Designing a nanobody against an EfeO-type cupredoxin-like protein

The starting design is a nanobody with this sequence: QVQLQESGGGLVQPGGSLRLSCAASGFTSSSVLDSWVRQAPGEGREWVSSIKVSSGRTFYAKSVKGRFTIARDNVKNTLYLLMDSLKSDDTAVYYCAKQGDDDDYEGISWGQGTQVTVSS

Its target is an EfeO-type cupredoxin-like domain-containing protein from Alphaproteobacteria, or possibly one domain of it: MLYFMICALAAALPAYAGGFVEVDLIIKDHKFHPETLKLPAGKKIRITVHNQDSTIEEFESIDLKREKIVLGNSKARVILAPLKPGTYKFFGEFHEETAQGKIVVEQETGKDV

Backbone model:
Amino acid sequence: MLYFMICALAAALPAYAGGFVEVDLIIKDHKFHPETLKLPAGKKIRITVHNQDSTIEEFESIDLKREKIVLGNSKARVILAPLKPGTYKFFGEFHEETAQGKIVVEQETGKDV
Amino acid sequence: QVQLQESGGGLVQPGGSLRLSCAASGFTSSSVLDSWVRQAPGEGREWVSSIKVSSGRTFYAKSVKGRFTIARDNVKNTLYLLMDSLKSDDTAVYYCAKQGDDDDYEGISWGQGTQVTVSS
């Protein structure tokens, strides 16, 4: 009887009813991390914005028509409807010179022509 | 949708006091975080103060702490900013903002602004 180590994880990718793609975004040193956030097209997205600075900040996007204040040492969530492929800029109004970023939305694998 | 209107601004001498009010139009509105933000001529917006609606916990920028007081009337859904010991650096347009729940697609509702001028 050979004993095999099971290296194949059954991908417990949760298939949630009405599921969100969950993503984290960090505010630290008056900057967003990562500055470029890659997201799949055609999916509902929930961004949890974690403000690790003691100062107030904001997630603001004209392209996405979204704006959320994030208190110092706190978090807020931003919900995005399904997006088309493209680039969507965002910034933090309280530190505009440093708090800049973008979302790059890419078409899902296997849906390309 | 919530419509916001500030009032109570005006011209005041240094060391003076003002009380700003921010009223939501219509019936009760739902927010979780209310804030005051100001903008001086030629400058970006500067956060002044916030209050968490459910807990009543308050937060202040260092430049105003000890001089300004944020408060809410939960029955009227009115936001206040009591400004004491005013200085010329406090001259700005003051905006209120009401932020809804995290799970909503709603953003922040902003008021139209009220001018505060501190001048001798």
């Amino acid at each position: 009887m050979l004993y095999f180590m099971i290296c194949a994880l059954a991908a417990a990718l949760p298939a949630y009813a009405g599921g969100f793609v969950e993503v984290d975004l960090i505010i630290k040193d008056h900057k967003f991390h990562p500055e470029t956030l890659k997201l799949p097209a055609g999916k509902k997205i929930r961004i949890t914005v974690h403000n690790q600075d003691s100062t107030i900040e904001e997630f603001e996007s004209i392209d996405l028509k979204r704006e959320k204040i994030v208190l110092g040492n706190s978090k807020a969530r931003v919900i995005l409807a399904p997006l088309k492929p493209g680039t969507y800029k965002f910034f933090g109004e309280f530190h505009e010179e440093t708090a800049q970023g973008k979302i790059v939305v890419e078409q899902e694998t296997g849906k390309d022509v | 949708q919530v419509q916001l209107q500030e009032s109570g601004g005006g011209l005041v001498q240094p060391g003076g006091s003002l009380r700003l009010s921010c009223a939501a139009s219509g019936f009760t509105s739902s927010s979780v975080l209310d804030s005051w933000v100001r903008q001086a001529p030629g400058e970006g917006r500067e956060w002044v103060s916030s209050i968490k609606v459910s807990s009543g916990r308050t937060f202040y920028a260092k430049s105003v702490k000890g001089r300004f007081t944020i408060a809410r009337d939960n029955v009227k859904n009115t936001l206040y900013l009591l400004m004491d010991s005013l200085k010329s650096d406090d001259t700005a347009v003051y905006y209120c903002a009401k932020q809804g729940d995290d799970d909503d697609y709603e953003g922040i509702s902003w008021g139209q602004g009220t001018q505060v001028t501190v001048s001798s």

Residues are numbered sequentially along each chain, not by an antibody scheme. The binder's CDR3 loop lies against a target strand, where Gln99, Gly100, Asp101 and Ile108 meet the stretch from target Glu67 to Ile69. Binder Leu33 and Phe59 touch target Leu71, while the binder's framework reaches target Ile56, Glu67, Glu93 and Phe94.

Nothing here is measured: the structures are predicted, and each swap's effect is inferred from how the model scores the interface. Each variant is built on and compared with the best design so far, called the template.

Variant 1. K52F replaces a CDR2 lysine that grazes target Leu71, and I108L replaces an isoleucine resting on target Glu67, Lys68 and Ile69. Predicted binding is stronger, and both swaps enter the template. Phe52 settles against Leu71, while Leu108 keeps Glu67 and Ile69. A nonpolar ring probably suits Leu71 better than lysine does, but either swap could supply the gain.

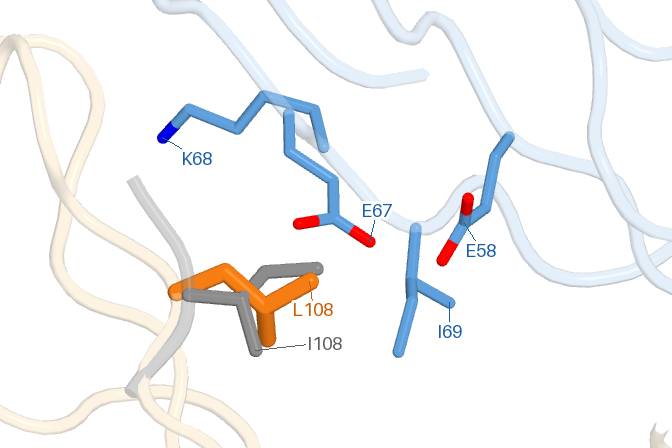
I108L, with the old side chain gray, the new one orange, and target Glu67, Lys68 and Ile69 blue. Throughout, dashed lines are the polar contacts of just the one model drawn; the text counts only contacts that most of the models share.

Variant 2. The swaps are S54D, D101E, D102G and E106D. Binder Ser54 and Glu106 have no lasting contacts, Asp101 hydrogen-bonds through its backbone to target Lys68, and Asp102 pairs with target Arg77. The variant is far superior by the score and becomes the template. Glu101 takes over the Arg77 salt bridge and bonds to that residue's backbone. Asp106 forms salt bridges with target Arg66 and Lys68, lies against Val78 and Ile79, and bonds to the Ile79 backbone. Binder Gly102 only brushes Ile79, and Asp54 stays free. The loop's acids seem better placed for this basic patch, though no swap is tested alone.

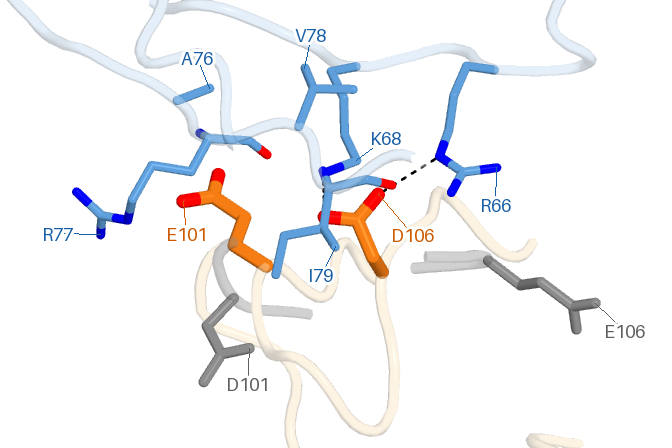
E106D and D101E near target Arg66, Lys68, Arg77 and Ile79, with the old binder laid onto the new pose.

Variant 3. Q99Y and G107Y put tyrosines into CDR3. Gln99 touches target Lys68 and Ile69 and bonds to the Ile69 backbone, while Gly107 skims target Glu67 and Lys68. Predicted binding is much weaker, so the template stands. The model cannot place this variant reliably; two large rings may crowd the loop against the strand.

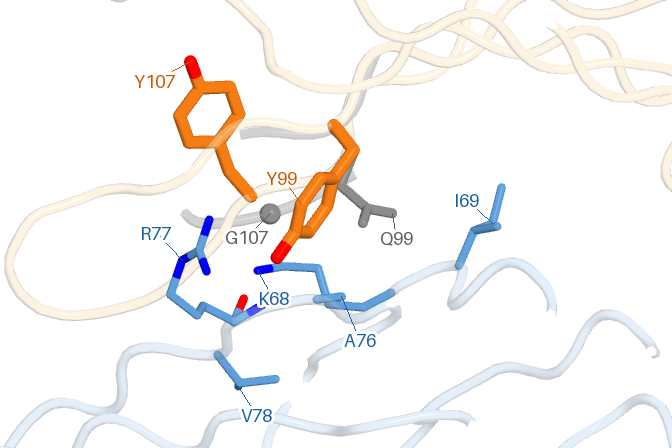
Q99Y and G107Y laid onto the earlier pose, near target Lys68, Ile69 and Arg77.

Variant 4. G107L alters the same glycine, and L108H replaces the leucine lying on target Glu67 and Ile69. The pair is predicted to diminish binding sharply and is dropped. The binder shifts, neither new residue holds a contact, and Glu101 loses its bonds to target Arg77. Disturbing this end of CDR3 apparently unsettles the rest of it.

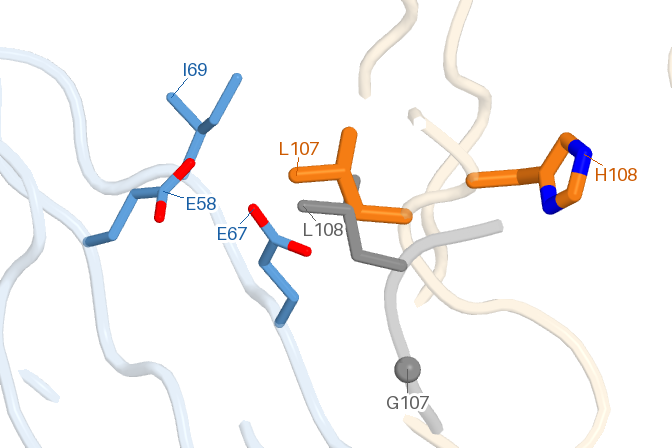
L108H and G107L near target Glu58, Glu67 and Ile69, with the old binder laid onto the new pose.

Variant 5. S35D, Q99Y, G102M and L108Q come together. Ser35 and Gly102 lightly touch target Ile69 and Ile79 respectively, while Gln99 and Leu108 both lean on Ile69. By the score, the result is far inferior. The binder adopts a different pose, with Asp35 pairing with target Lys44, Tyr99 against target Phe20, and Gln108 disengaged. Losing the hold around Ile69 may explain the move.

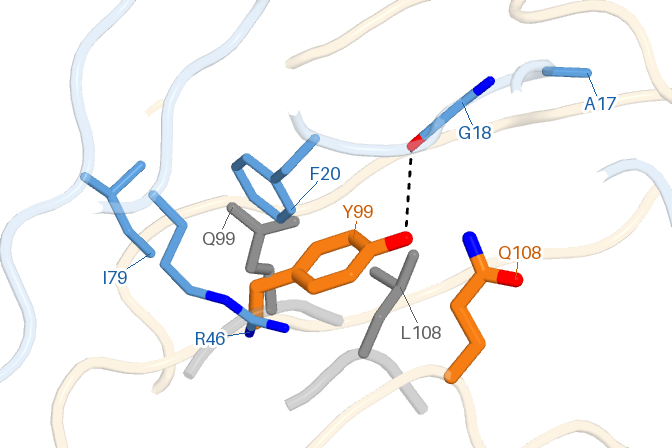
Q99Y and L108Q with target Phe20, Arg46 and Ile79, the old binder laid onto the new pose.

Variant 6. The swaps are F52W, G102F, D103T and L108Y. On the target, Phe52 covers Leu71, Gly102 grazes Ile79, Asp103 pairs with Lys44, and Leu108 meets Glu67 and Ile69. Predicted binding is far weaker. No trustworthy pose emerges, so added bulk and the lost charge are only possible causes.

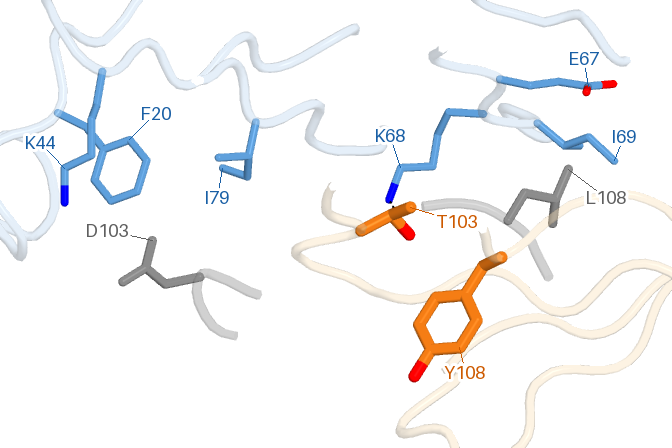
L108Y and D103T with target Phe20, Lys44, Glu67 and Ile69.

Variant 7. G100Y changes a glycine whose backbone hydrogen-bonds to target Lys68. The swap is predicted to boost binding and joins the template. Tyr100 makes the same backbone bond and nothing new, so the contacts do not explain the gain. Perhaps replacing a flexible glycine steadies the loop.

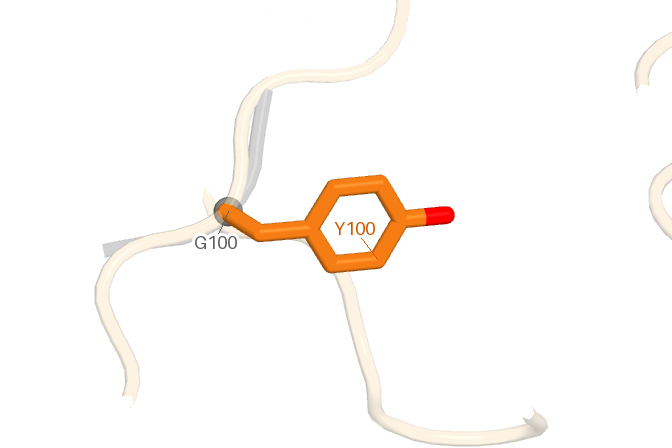
G100Y, with no target residue close enough to be drawn.

Variant 8. D106S replaces the aspartate bridging target Arg66 and Lys68, and L108V shortens the leucine on target Glu67 and Ile69. This variant is far inferior by the score. In a shifted pose, Val108 keeps both neighbours, but Ser106 makes only a backbone bond to Glu67. Binder Tyr100 and Glu101 lose their hydrogen bonds to target Lys68 and Arg77, suggesting that the replaced pair helps align the loop.

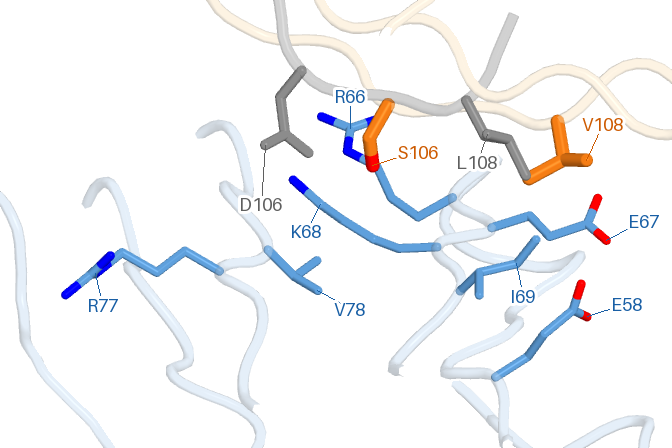
D106S and L108V beside target Arg66, Glu67, Lys68 and Ile69.

Variant 9. S50Y replaces a CDR2 serine that sits against target Leu71. Predicted binding is much weaker, and the model settles on no dependable arrangement. With binder Leu33, Trp47, Phe52 and Phe59 also gathered around Leu71, there is probably no room for another ring.

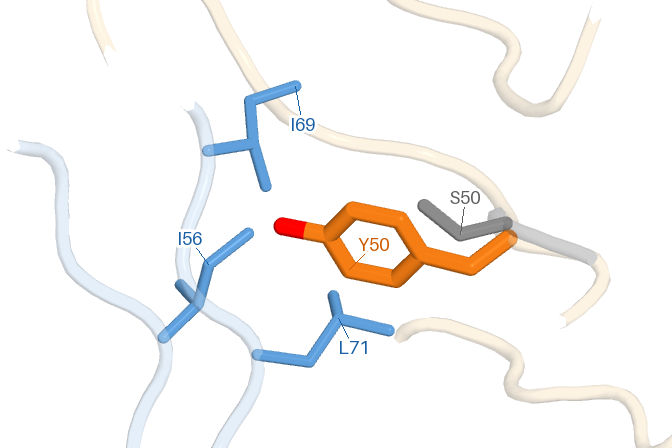
S50Y laid onto the earlier pose, near target Ile56, Ile69 and Leu71.

Variant 10. Q99L, E101I, D103W and L108Y all fall in CDR3. Gln99 bonds to the target's Ile69 backbone, Glu101 and Asp103 pair with target Arg77 and Lys44, and Leu108 rests on target Glu67 and Ile69. Together the swaps are predicted to diminish binding greatly. The pose is uncertain, plausibly because the more hydrophobic replacements cannot reproduce those polar links.

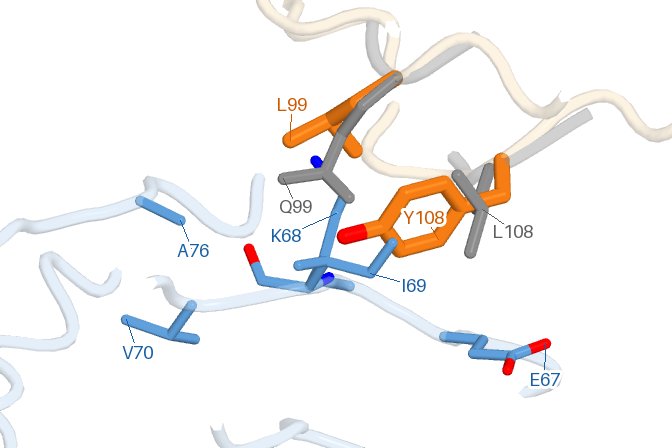
Q99L and L108Y laid onto the earlier pose, near target Glu67, Lys68 and Ile69.

Variant 11. D106Q alone replaces the acid that engages target Arg66, Lys68, Val78 and Ile79. The score puts it far below the template. Gln106 retains only a contact with Ile79, without the salt bridges or backbone bond, and binder Tyr100 and Glu101 again lose hydrogen bonds. A longer, neutral side chain seems unable to anchor the loop here.

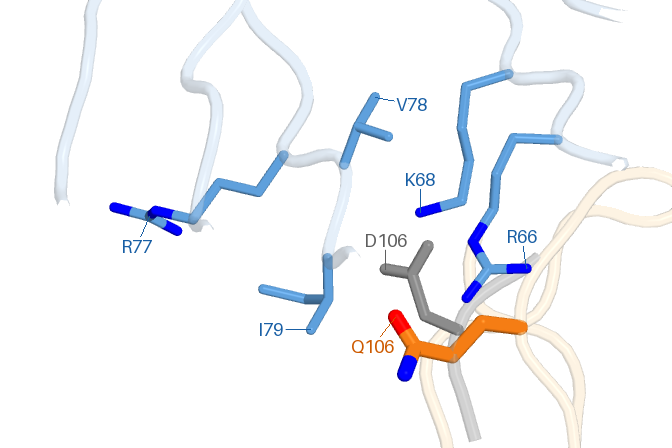
D106Q among target Arg66, Lys68, Val78 and Ile79.

Variant 12. The swaps are Q99E, E101D, D106S and L108I. On the target, Gln99 and Leu108 share Ile69, Glu101 holds Arg77, and Asp106 bridges Arg66 and Lys68. Predicted binding is far weaker. The pose shifts, Glu99 and Asp101 both pair with Lys68, and binder Asp103 loses its bridge to target Lys44. Net charge is unchanged, which suggests that the placement of the acids matters.

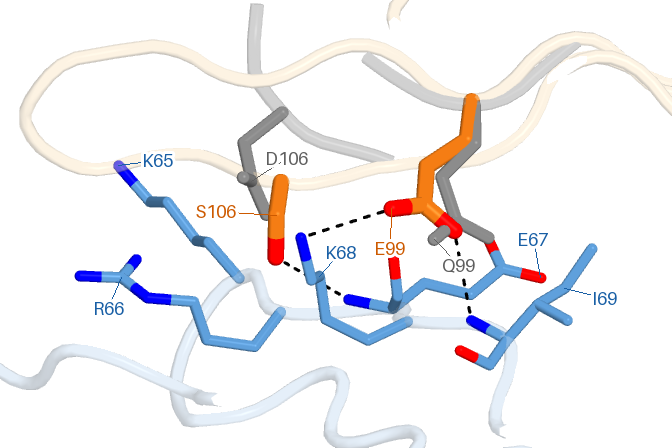
D106S and Q99E near target Arg66, Glu67, Lys68 and Ile69, with the old binder laid onto the new pose.

Variant 13. Y100G, E101D, G102D and D106E restore starting residues. In the template, these positions touch target Lys68, Arg77, Ile79 (faintly) and the patch around Arg66, respectively. The reversal is predicted to diminish binding steeply. Asp102 regains Arg77, but Glu106 merely grazes target Lys65, and binder Asp103 loses its bridge to target Lys44. Glutamate may be too long for position 106, although the other swaps cloud that reading.

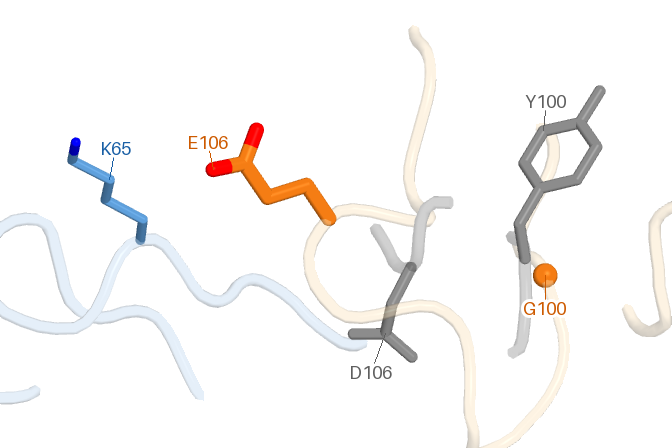
D106E and Y100G with target Lys65, the old binder laid onto the new pose.

Variant 14. F52L exchanges the ring lying on target Leu71 for an aliphatic side chain. The variant is far inferior by the score. Leu52 still reaches Leu71, but binder Trp47 and Ser50 lose it, and Glu101 loses its bond to the target's Arg77 backbone. The broader phenylalanine probably helps seat the whole cluster.

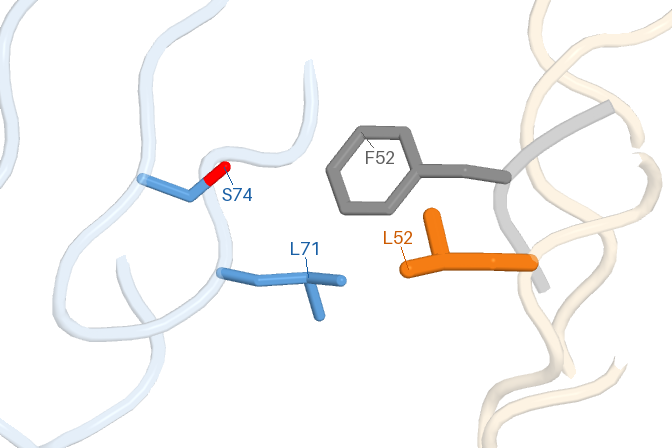
F52L beside target Leu71 and Ser74.

Variant 15. F59W enlarges another CDR2 ring touching target Leu71. Predicted binding is essentially unchanged, and the template keeps Phe59. Trp59 retains Leu71 and also reaches target Ile56, so there appears to be room here, though filling it brings no clear gain.

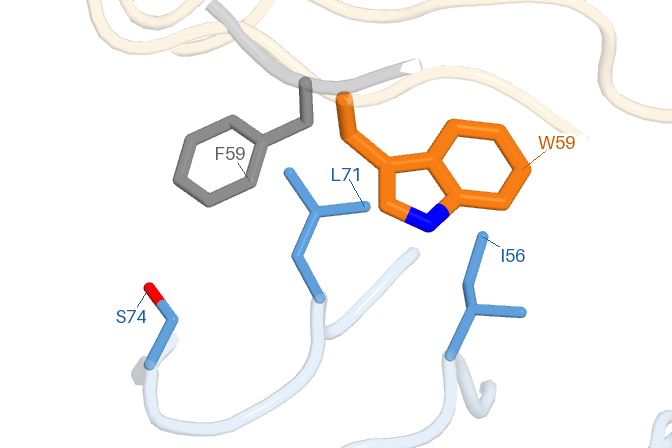
F59W beside target Ile56, Leu71 and Ser74.

Variant 16. D106W replaces the partner of target Arg66 and Lys68, and L108H that of target Glu67 and Ile69. Predicted binding is much weaker, with no reliable pose to inspect. Tryptophan cannot form the salt bridges, and histidine is probably a poor match for nonpolar Ile69.

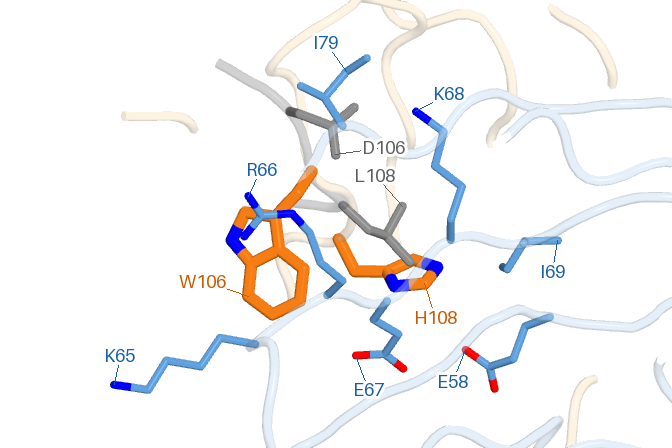
D106W and L108H with target Arg66, Glu67, Lys68 and Ile69.

Variant 17. L108V, now on its own, trims the leucine against target Glu67 and Ile69. It is predicted to diminish binding greatly and is not kept. Val108 stays on Glu67 and adds a backbone bond there, but cedes Ile69 to binder Trp110, while Asp106 loses target Val78. The shorter, beta-branched valine likely seats the loop less well.

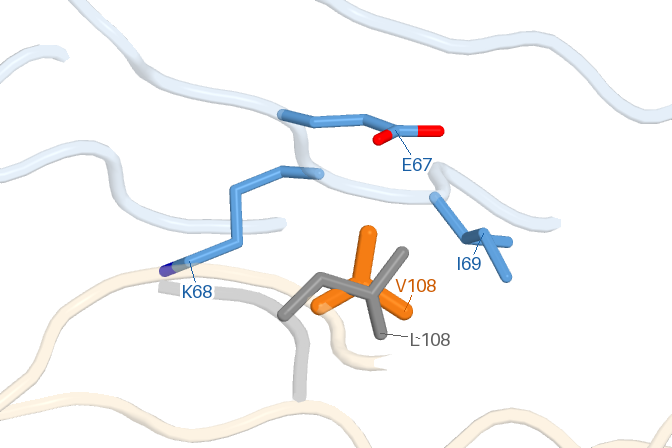
L108V beside target Glu67, Lys68 and Ile69.

The best design is variant 7, whose predicted binding is far stronger than the start's and whose interface is modelled with confidence. It carries K52F, S54D, G100Y, D101E, D102G, E106D and I108L: QVQLQESGGGLVQPGGSLRLSCAASGFTSSSVLDSWVRQAPGEGREWVSSIFVDSGRTFYAKSVKGRFTIARDNVKNTLYLLMDSLKSDDTAVYYCAKQYEGDDYDGLSWGQGTQVTVSS

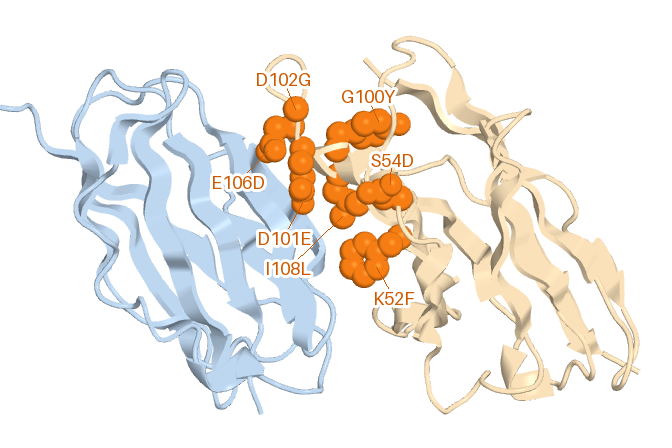
The final complex, with the target pale blue, the binder pale orange, and side chains that differ from the start as orange spheres.

Against this target, the predictions favor precisely placed acids in CDR3. The clearest case is a short aspartate at binder position 106, facing target Arg66 and Lys68. It is accompanied by Glu101 for target Arg77 and Asp103 for target Lys44. Around target Ile69, they favor leucine at 108 and a hydrogen-bonding glutamine at 99, although 99, 101 and 103 are never changed alone. Tyrosine is preferred to glycine at 100.

The predictions also favor a largely nonpolar cluster around target Leu71, with binder Leu33 and Trp47, phenylalanine at 52, a small residue at 50, and phenylalanine or tryptophan at 59. They argue against neutralizing 106, shrinking 52 or 108, and putting a large ring at 50. Combined swaps suggest avoiding bulk at 107 and polar or aromatic residues at 108 as well.